A glutamate on a helix of PhnG, a phosphonate C-P lyase system protein from Alphaproteobacteria, is the landmark of this site, placing a negative charge beside a stretch of nonpolar side chains. The binder is a 117-residue nanobody, numbered sequentially rather than by an antibody scheme. All structures and binding effects here are computed, not measured.

Target sequence: MDDTLSVLARVDAAKLKSFAETLIPDLGEIEVLQSQSGLVMLPMRDTAKGVAFHLGEILMSEAHIRKGDMQGYGMRRGHDLEASMAMALVDLAIAAEVRSADCRAFCDAQAETLQKADEDVLRRVEATRVKMETC

Starting binder: QVQLQESGGGLVQPGGSLRLSCAASGFTFSVYFMRWYRQAPGEEREFVAFISWSGSRTNYADSVKGRFTISRDNGKNTLYLQMNSLKPEDTAVYFCVAVSLSGRQSWGQGTQVTVSS

Structure prediction before any mutation:
């Protein structure tokens, strides 16, 4: 089950930025509370017999913004501060009920795009397996 | 519509100081990255300084590090460039540049800075 934030974290950065930019005039005055990037170390569970799997380091970008009493938050892999800000802007717009129907429609369309991309990857993996098995 | 108006340029002696201002209107200033560029006659525009949305991150061209300070006041929709220890090589038209979330750049008309006796 993907929620709005999960979709926004995976959407193509250029599409996300372009859409979020259209919201800015309607949001008006916005305070940027935080915008930064950094390495996030995540402990990984042991997935094999007794072998400790050391944590992975993931570069993350985050943005935290506010309009009055409403807040928006974005966090995405990588160093793209603009993309995490774009995510935060969409999150804020939904919270503030600013063009929220447009925001949900955008997320729904992107969720469909992401699902098709995931299915294409699975088809390629399966095709590779079948090819290897018949050789 | 993005509107940017630079001011504070002028003639100054070597070793002197100037403070440039850029008044912004027609857009939500706080969610635009801001930059200063300069252009001397017959040369290409040169990056001078960058400042993030909140002002927490800045970056400078090597030629101005330690002498110039970029800052912004989001409450007044104004970008600044404090220029100290000015040299004749700093003579140029200085441009305020706003960078949108999608990467679109909007340029002011520029203000002339002349460092000479």
């Amino acid at each position: 089950m993907d929620d709005t934030l999960s979709v926004l974290a995976r959407v193509d950065a250029a599409k996300l930025k372009s859409f979020a930019e259209t919201l800015i005039p309607d949001l008006g005055e916005i305070e940027v509370l935080q915008s930064q990037s950094g390495l996030v170390m995540l402990p990984m569970r042991d997935t094999a017999k007794g072998v400790a799997f050391h944590l992975g380091e993931i570069l993350m970008s985050e943005a935290h913004i506010r309009k009055g009493d409403m807040q928006g938050y974005g966090m995405r892999r990588g160093h793209d501060l603009e993309a995490s800000m774009a995510m935060a802007l969409v999150d804020l717009a939904i919270a503030a009920e600013v063009r929220s129907a447009d925001c949900r429609a955008f997320c729904d369309a992107q969720a469909e795009t992401l699902q098709k991309a995931d299915e294409d990857v699975l088809r390629r993996v399966e095709a590779t397996r079948v090819k290897m098995e018949t050789c | 519509q993005v509107q940017l108006q630079e001011s504070g340029g002028g003639l100054v002696q070597p070793g002197g100081s100037l403070r440039l201002s850029c008044a912004a209107s027609g857009f939500t200033f706080s969610v635009y990255f801001m930059r200063w560029y300069r252009q001397a006659p017959g040369e290409e525009r040169e990056f001078v300084a960058f400042i993030s949305w909140s002002g927490s991150r800045t970056n400078y061209a090597d030629s101005v590090k330690g002498r110039f300070t970029i800052s912004r006041d989001n409450g007044k929709n104004t970008l600044y460039l404090q220029m100290n220890s000015l040299k004749p090589e700093d003579t140029a038209v200085y441009f305020c540049v706003a960078v949108s979330l999608s990467g679109r750049q909007s340029w002011g008309q520029g203000t002339q800075v002349t460092v000479s006796s």

The starting binder is the first reference. Its CDR1 lies against target Ile24 and the following loop, CDR2 sets Trp53 between a strand and a helix, and CDR3 meets the glutamate, Glu21.

T28V with R57S likely makes a tighter binder than the reference. In CDR1, Thr28 touches target Ile24 and hydrogen-bonds to the Gly28 backbone, whereas the similarly shaped valine gives up that bond and packs against both. In CDR2, Ser57 loses the arginine's contact with target Leu81. Binder Leu101 also gains contact with target Glu21. This candidate cannot separate the two changes, and both carry forward.

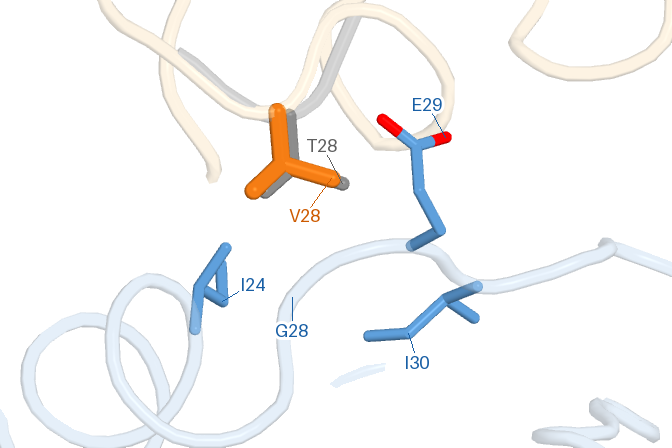
T28V beside target Ile24, Gly28 and Ile30, with the old side chain gray, the new one orange and target residues blue. Throughout, dashed lines are the polar contacts of just the one model drawn; the text goes by what most predictions agree on, which may be fewer bonds.

With S102R, the binder is predicted to hold the target less strongly. Ser102 in CDR3 hydrogen-bonds to target Glu21 through backbone and side chain. Arginine instead lies along target Lys17, Ser18 and Glu21 and bonds to Ser18, while binder Leu101 loses target Ala20. The wider reach apparently does not repay the lost bonds, and serine stays.

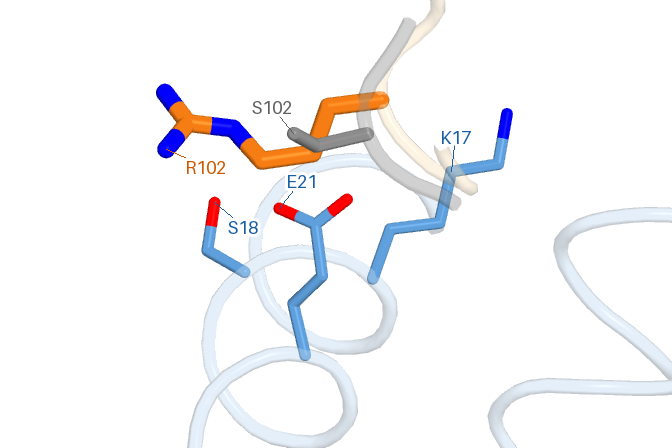
S102R with target Lys17, Ser18 and Glu21.

Modelling V31K suggests far poorer binding. Val31 in CDR1 nestles against target Ile24 and Ile30, but the lysine candidate cannot be placed reliably. A long, charged side chain probably suits these nonpolar neighbours badly. The change is dropped.

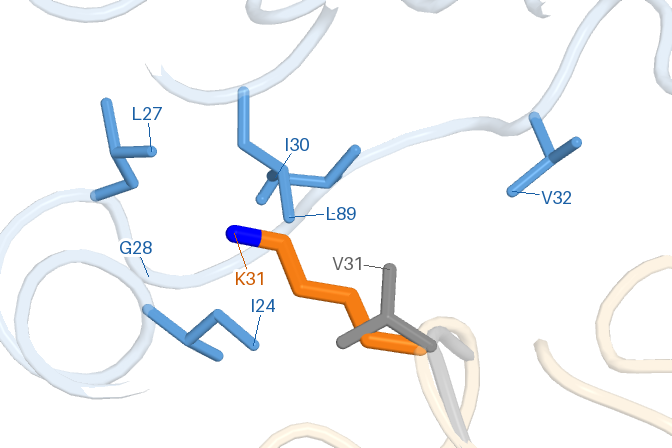
V31K laid onto the reference pose, near target Ile24, Ile30 and Val32.

The binder bearing F33L outperforms the reference in prediction. This CDR1 position rests against target Glu82 before and after, so the contacts do not explain the gain. A smaller, more flexible side chain may simply fit more easily. This candidate becomes the reference.

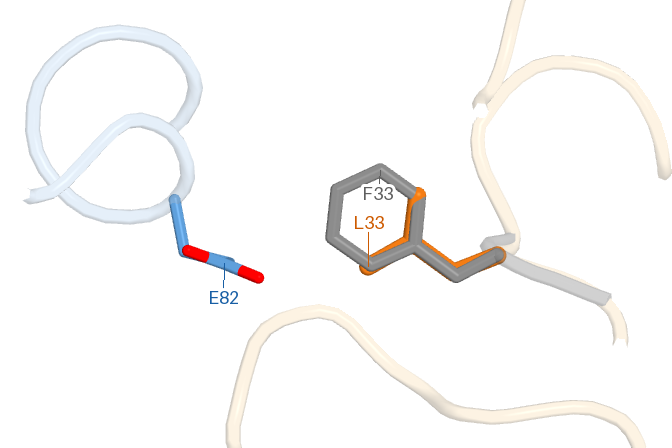
F33L beside target Glu82.

If the binder takes on V31S and S54E, its engagement will likely be severely impaired. In the reference, Val31 meets target Ile24 and Ile30, and Ser54 in CDR2 grazes target Val32. The candidate has no dependable pose. Lost nonpolar packing at position 31 would fit the V31K result, but the added charge may also matter. Neither change is kept.

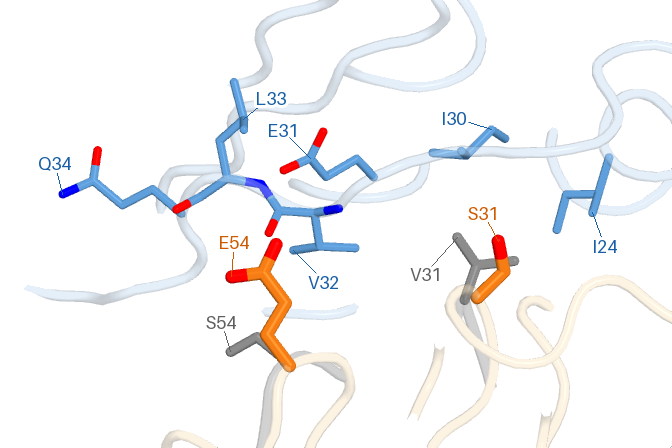
V31S and S54E laid onto the reference pose, near target Ile24, Ile30, Val32 and Gln34.

S54L with S100R likely makes a much looser binder. Leu54 gains packing against target Val32 and Gln34. In CDR3, Arg100 replaces the serine's hydrogen bond to target Glu21 with packing and a salt bridge. Binder Leu101, however, loses target Lys17 and Ala20, so the added bulk may be shifting CDR3. Neither change can be blamed alone, and the reference stands.

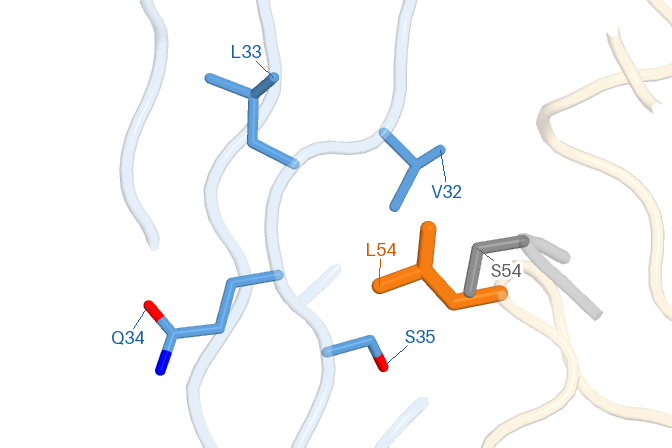
S54L beside target Val32, Gln34 and Ser35.

Given L101M, the binder is expected to bind far less strongly. Leu101 in CDR3 sits between helices, touching target Lys17 and Ala20 on one side and Glu82, Met85 and Ala86 on the other. Methionine yields no trustworthy placement. It is also nonpolar, so leucine's branched shape may be what counts. Leucine stays.

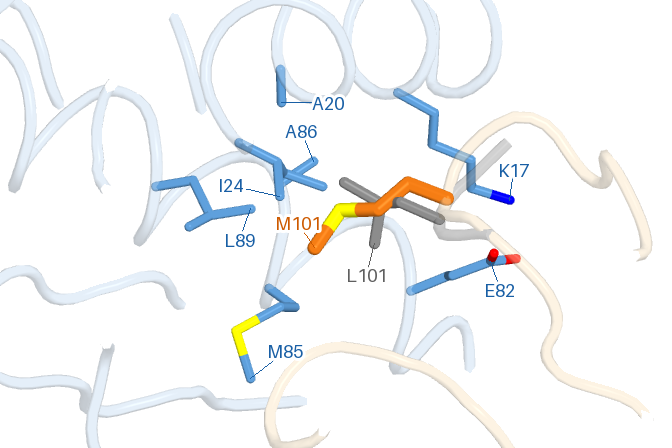
L101M among target Lys17, Ala20, Glu82, Met85 and Ala86.

Evaluating W53V with L101M suggests much poorer predicted binding. Trp53 in the reference spans target Val32, Ser35, Leu81, Glu82 and Met85, a surface valine could hardly cover. The candidate's pose is unresolved, but so is that of L101M alone, leaving the cost of W53V unknown. Both are discarded.

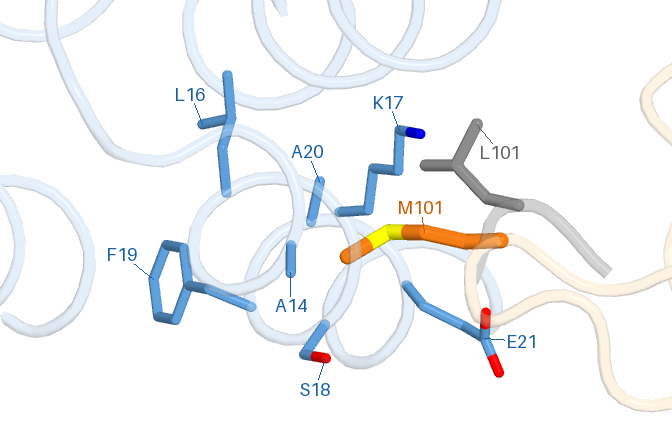
L101M laid onto the reference pose, near target Lys17, Ala20 and Glu21.

The binder bearing S57R is computed to outperform the reference, and replaces it. Ser57 has no lasting contact, while the restored arginine just brushes target Leu81, too little to explain the gain. The result suggests that T28V drove the first candidate's improvement, although position 33 has changed since then.

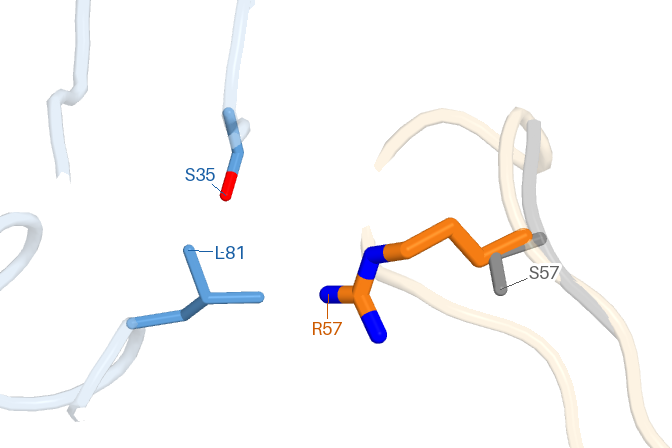
S57R near target Ser35 and Leu81.

With L33F and L101W, engagement will likely be greatly impaired. The reference has Leu33 against target Glu82 and Leu101 between the helices, while the candidate settles into no convincing pose. Tryptophan is plausibly too large for that pocket, though the pair also undoes an earlier gain. Both leucines remain.

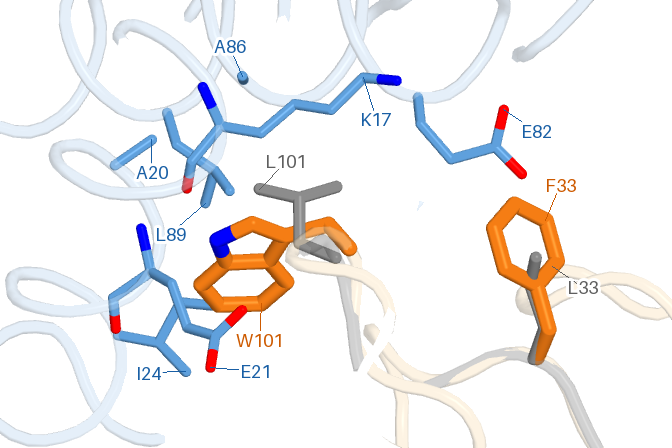
L101W and L33F laid onto the reference pose, near target Lys17, Ala20, Glu82 and Ala86.

S100T with L101F likely loosens binding greatly. These changes enlarge adjacent CDR3 residues, one bonded to target Glu21 and the other seated in the pocket. Crowding is a reasonable guess, but the model is too uncertain to show new contacts. The reference holds.

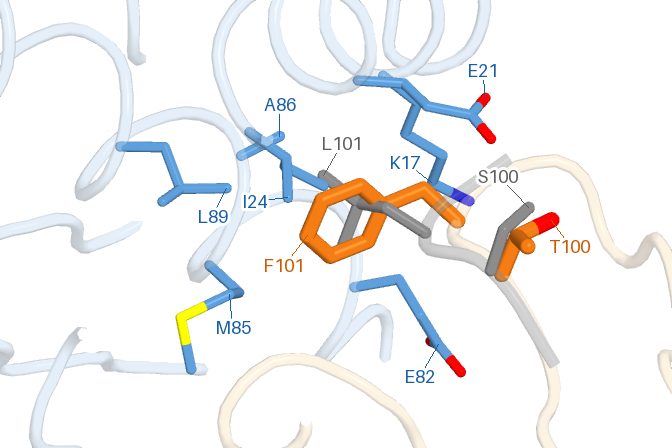
L101F and S100T near target Lys17, Glu21, Met85 and Ala86.

Changed by W53F and S100T, the binder is predicted to bind less strongly. Phe53 keeps most of the tryptophan's partners but loses target Val32. Thr100 touches target Glu21 without the hydrogen bond, and binder Leu101 loses target Lys17. Binder Ser54 and Ser56 gain bonds to the target Ser35 backbone, and binder Val31 reaches target Met85, apparently without making up the difference. The pair is set aside.

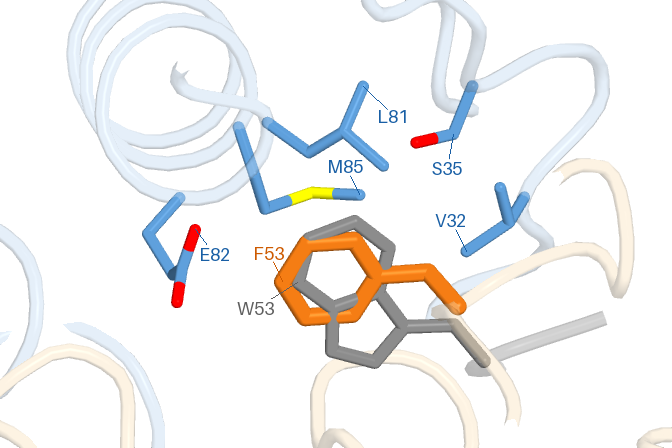
W53F among target Val32, Ser35, Leu81, Glu82 and Met85.

Modelling L33F alone suggests poorer binding. Either side chain contacts target Glu82, so the cause remains unclear, but the preference for leucine now appears in both directions. Leu33 stays in the binder.

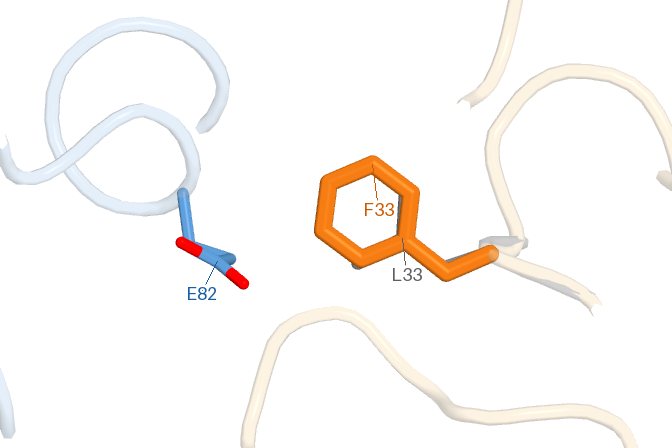
L33F beside target Glu82.

The binder bearing L101F falls far short of the reference in prediction and is dropped. Leucine's packing between the target helices gives way to an uncertain pose, even with binder Ser100 intact. A rigid aromatic ring probably fits this pocket poorly.

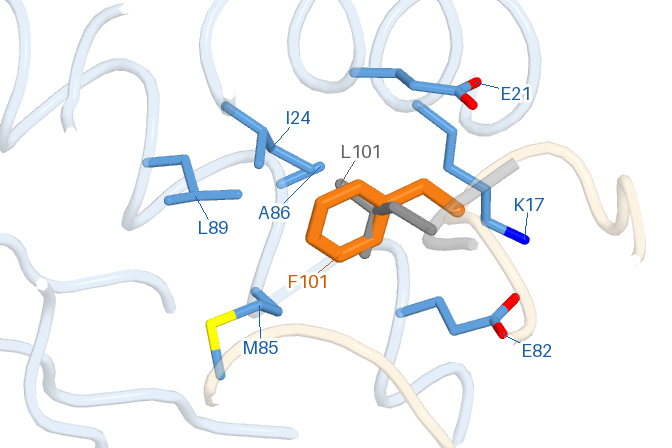
L101F among target Lys17, Glu82, Met85 and Ala86.

If the binder takes on L101V, its engagement will likely be impaired. Of leucine's pocket partners, valine retains only target Ala86, while binder Ser102 picks up target Lys17. Valine seems small enough to enter but too short to fill the space, and it is not kept.

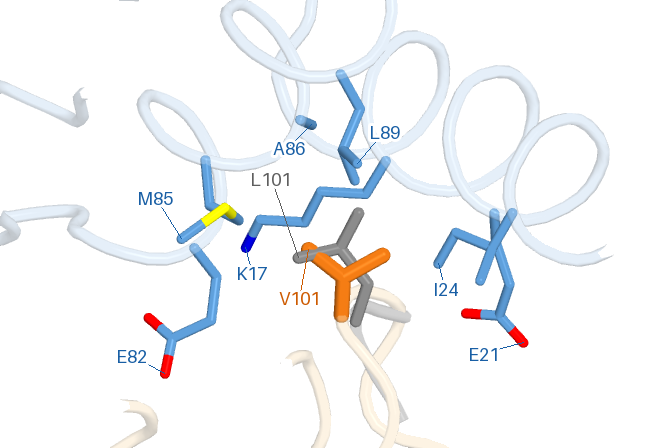
L101V among target Lys17, Glu82, Met85 and Ala86.

S100T alone likely makes a looser binder. Serine's hydrogen bond to target Glu21 gives way to a faint touch, and binder Leu101 trades target Ala20 for Glu21. Threonine still has a hydroxyl, but its extra methyl may turn that group away and nudge the loop. Serine stays.

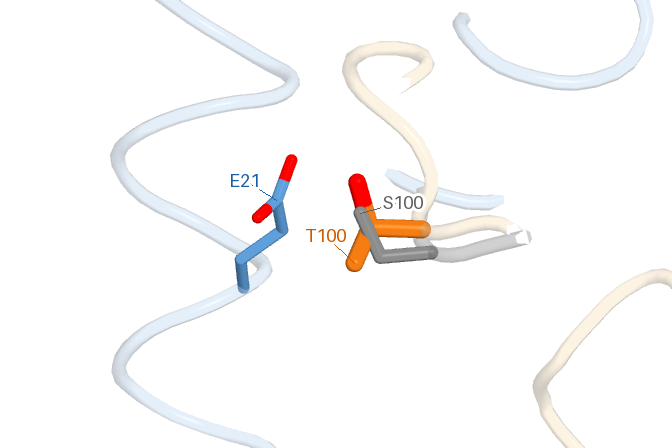
S100T beside target Glu21.

The best design is the S57R candidate, which differs from the start only by T28V and F33L and is predicted to bind far better. Its confidently modelled interface also shows binder Ser54 against target Val32, and a salt bridge from binder Arg104 to target Glu21.

Final binder: QVQLQESGGGLVQPGGSLRLSCAASGFVFSVYLMRWYRQAPGEEREFVAFISWSGSRTNYADSVKGRFTISRDNGKNTLYLQMNSLKPEDTAVYFCVAVSLSGRQSWGQGTQVTVSS

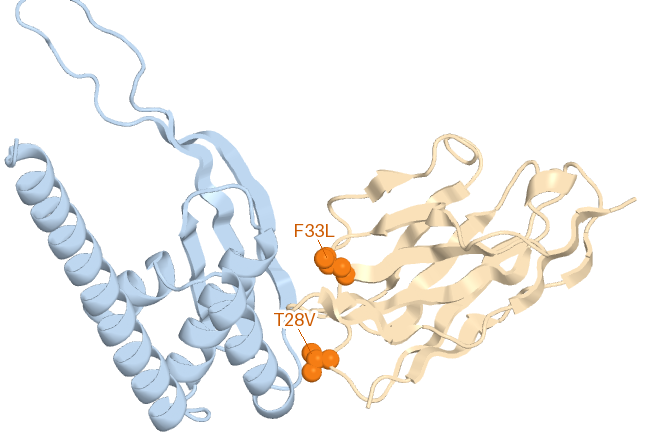
The final complex, with the target pale blue, the binder pale orange and the T28V and F33L side chains as orange spheres.

Against this target, the predictions favor closely fitted nonpolar side chains beside a small polar cluster. On the binder, that means leucine at 101 between the helices, valine at 31 against target Ile24 and Ile30, and leucine over phenylalanine at 33. Arginine is preferred to serine at 57. Valine at 28 and the broad ring of Trp53 also appear favorable, though neither position is changed alone. Around target Glu21, the predictions favor hydrogen-bonding serines at binder positions 100 and 102, accompanied by Arg104.

They disfavor lysine and possibly other polar residues at 31, shorter, unbranched or aromatic replacements at 101, and added bulk at 100 or 102. Extra contacts elsewhere bring no net predicted gain in candidates that lose hydrogen bonds to target Glu21 and loosen the seating of binder Leu101.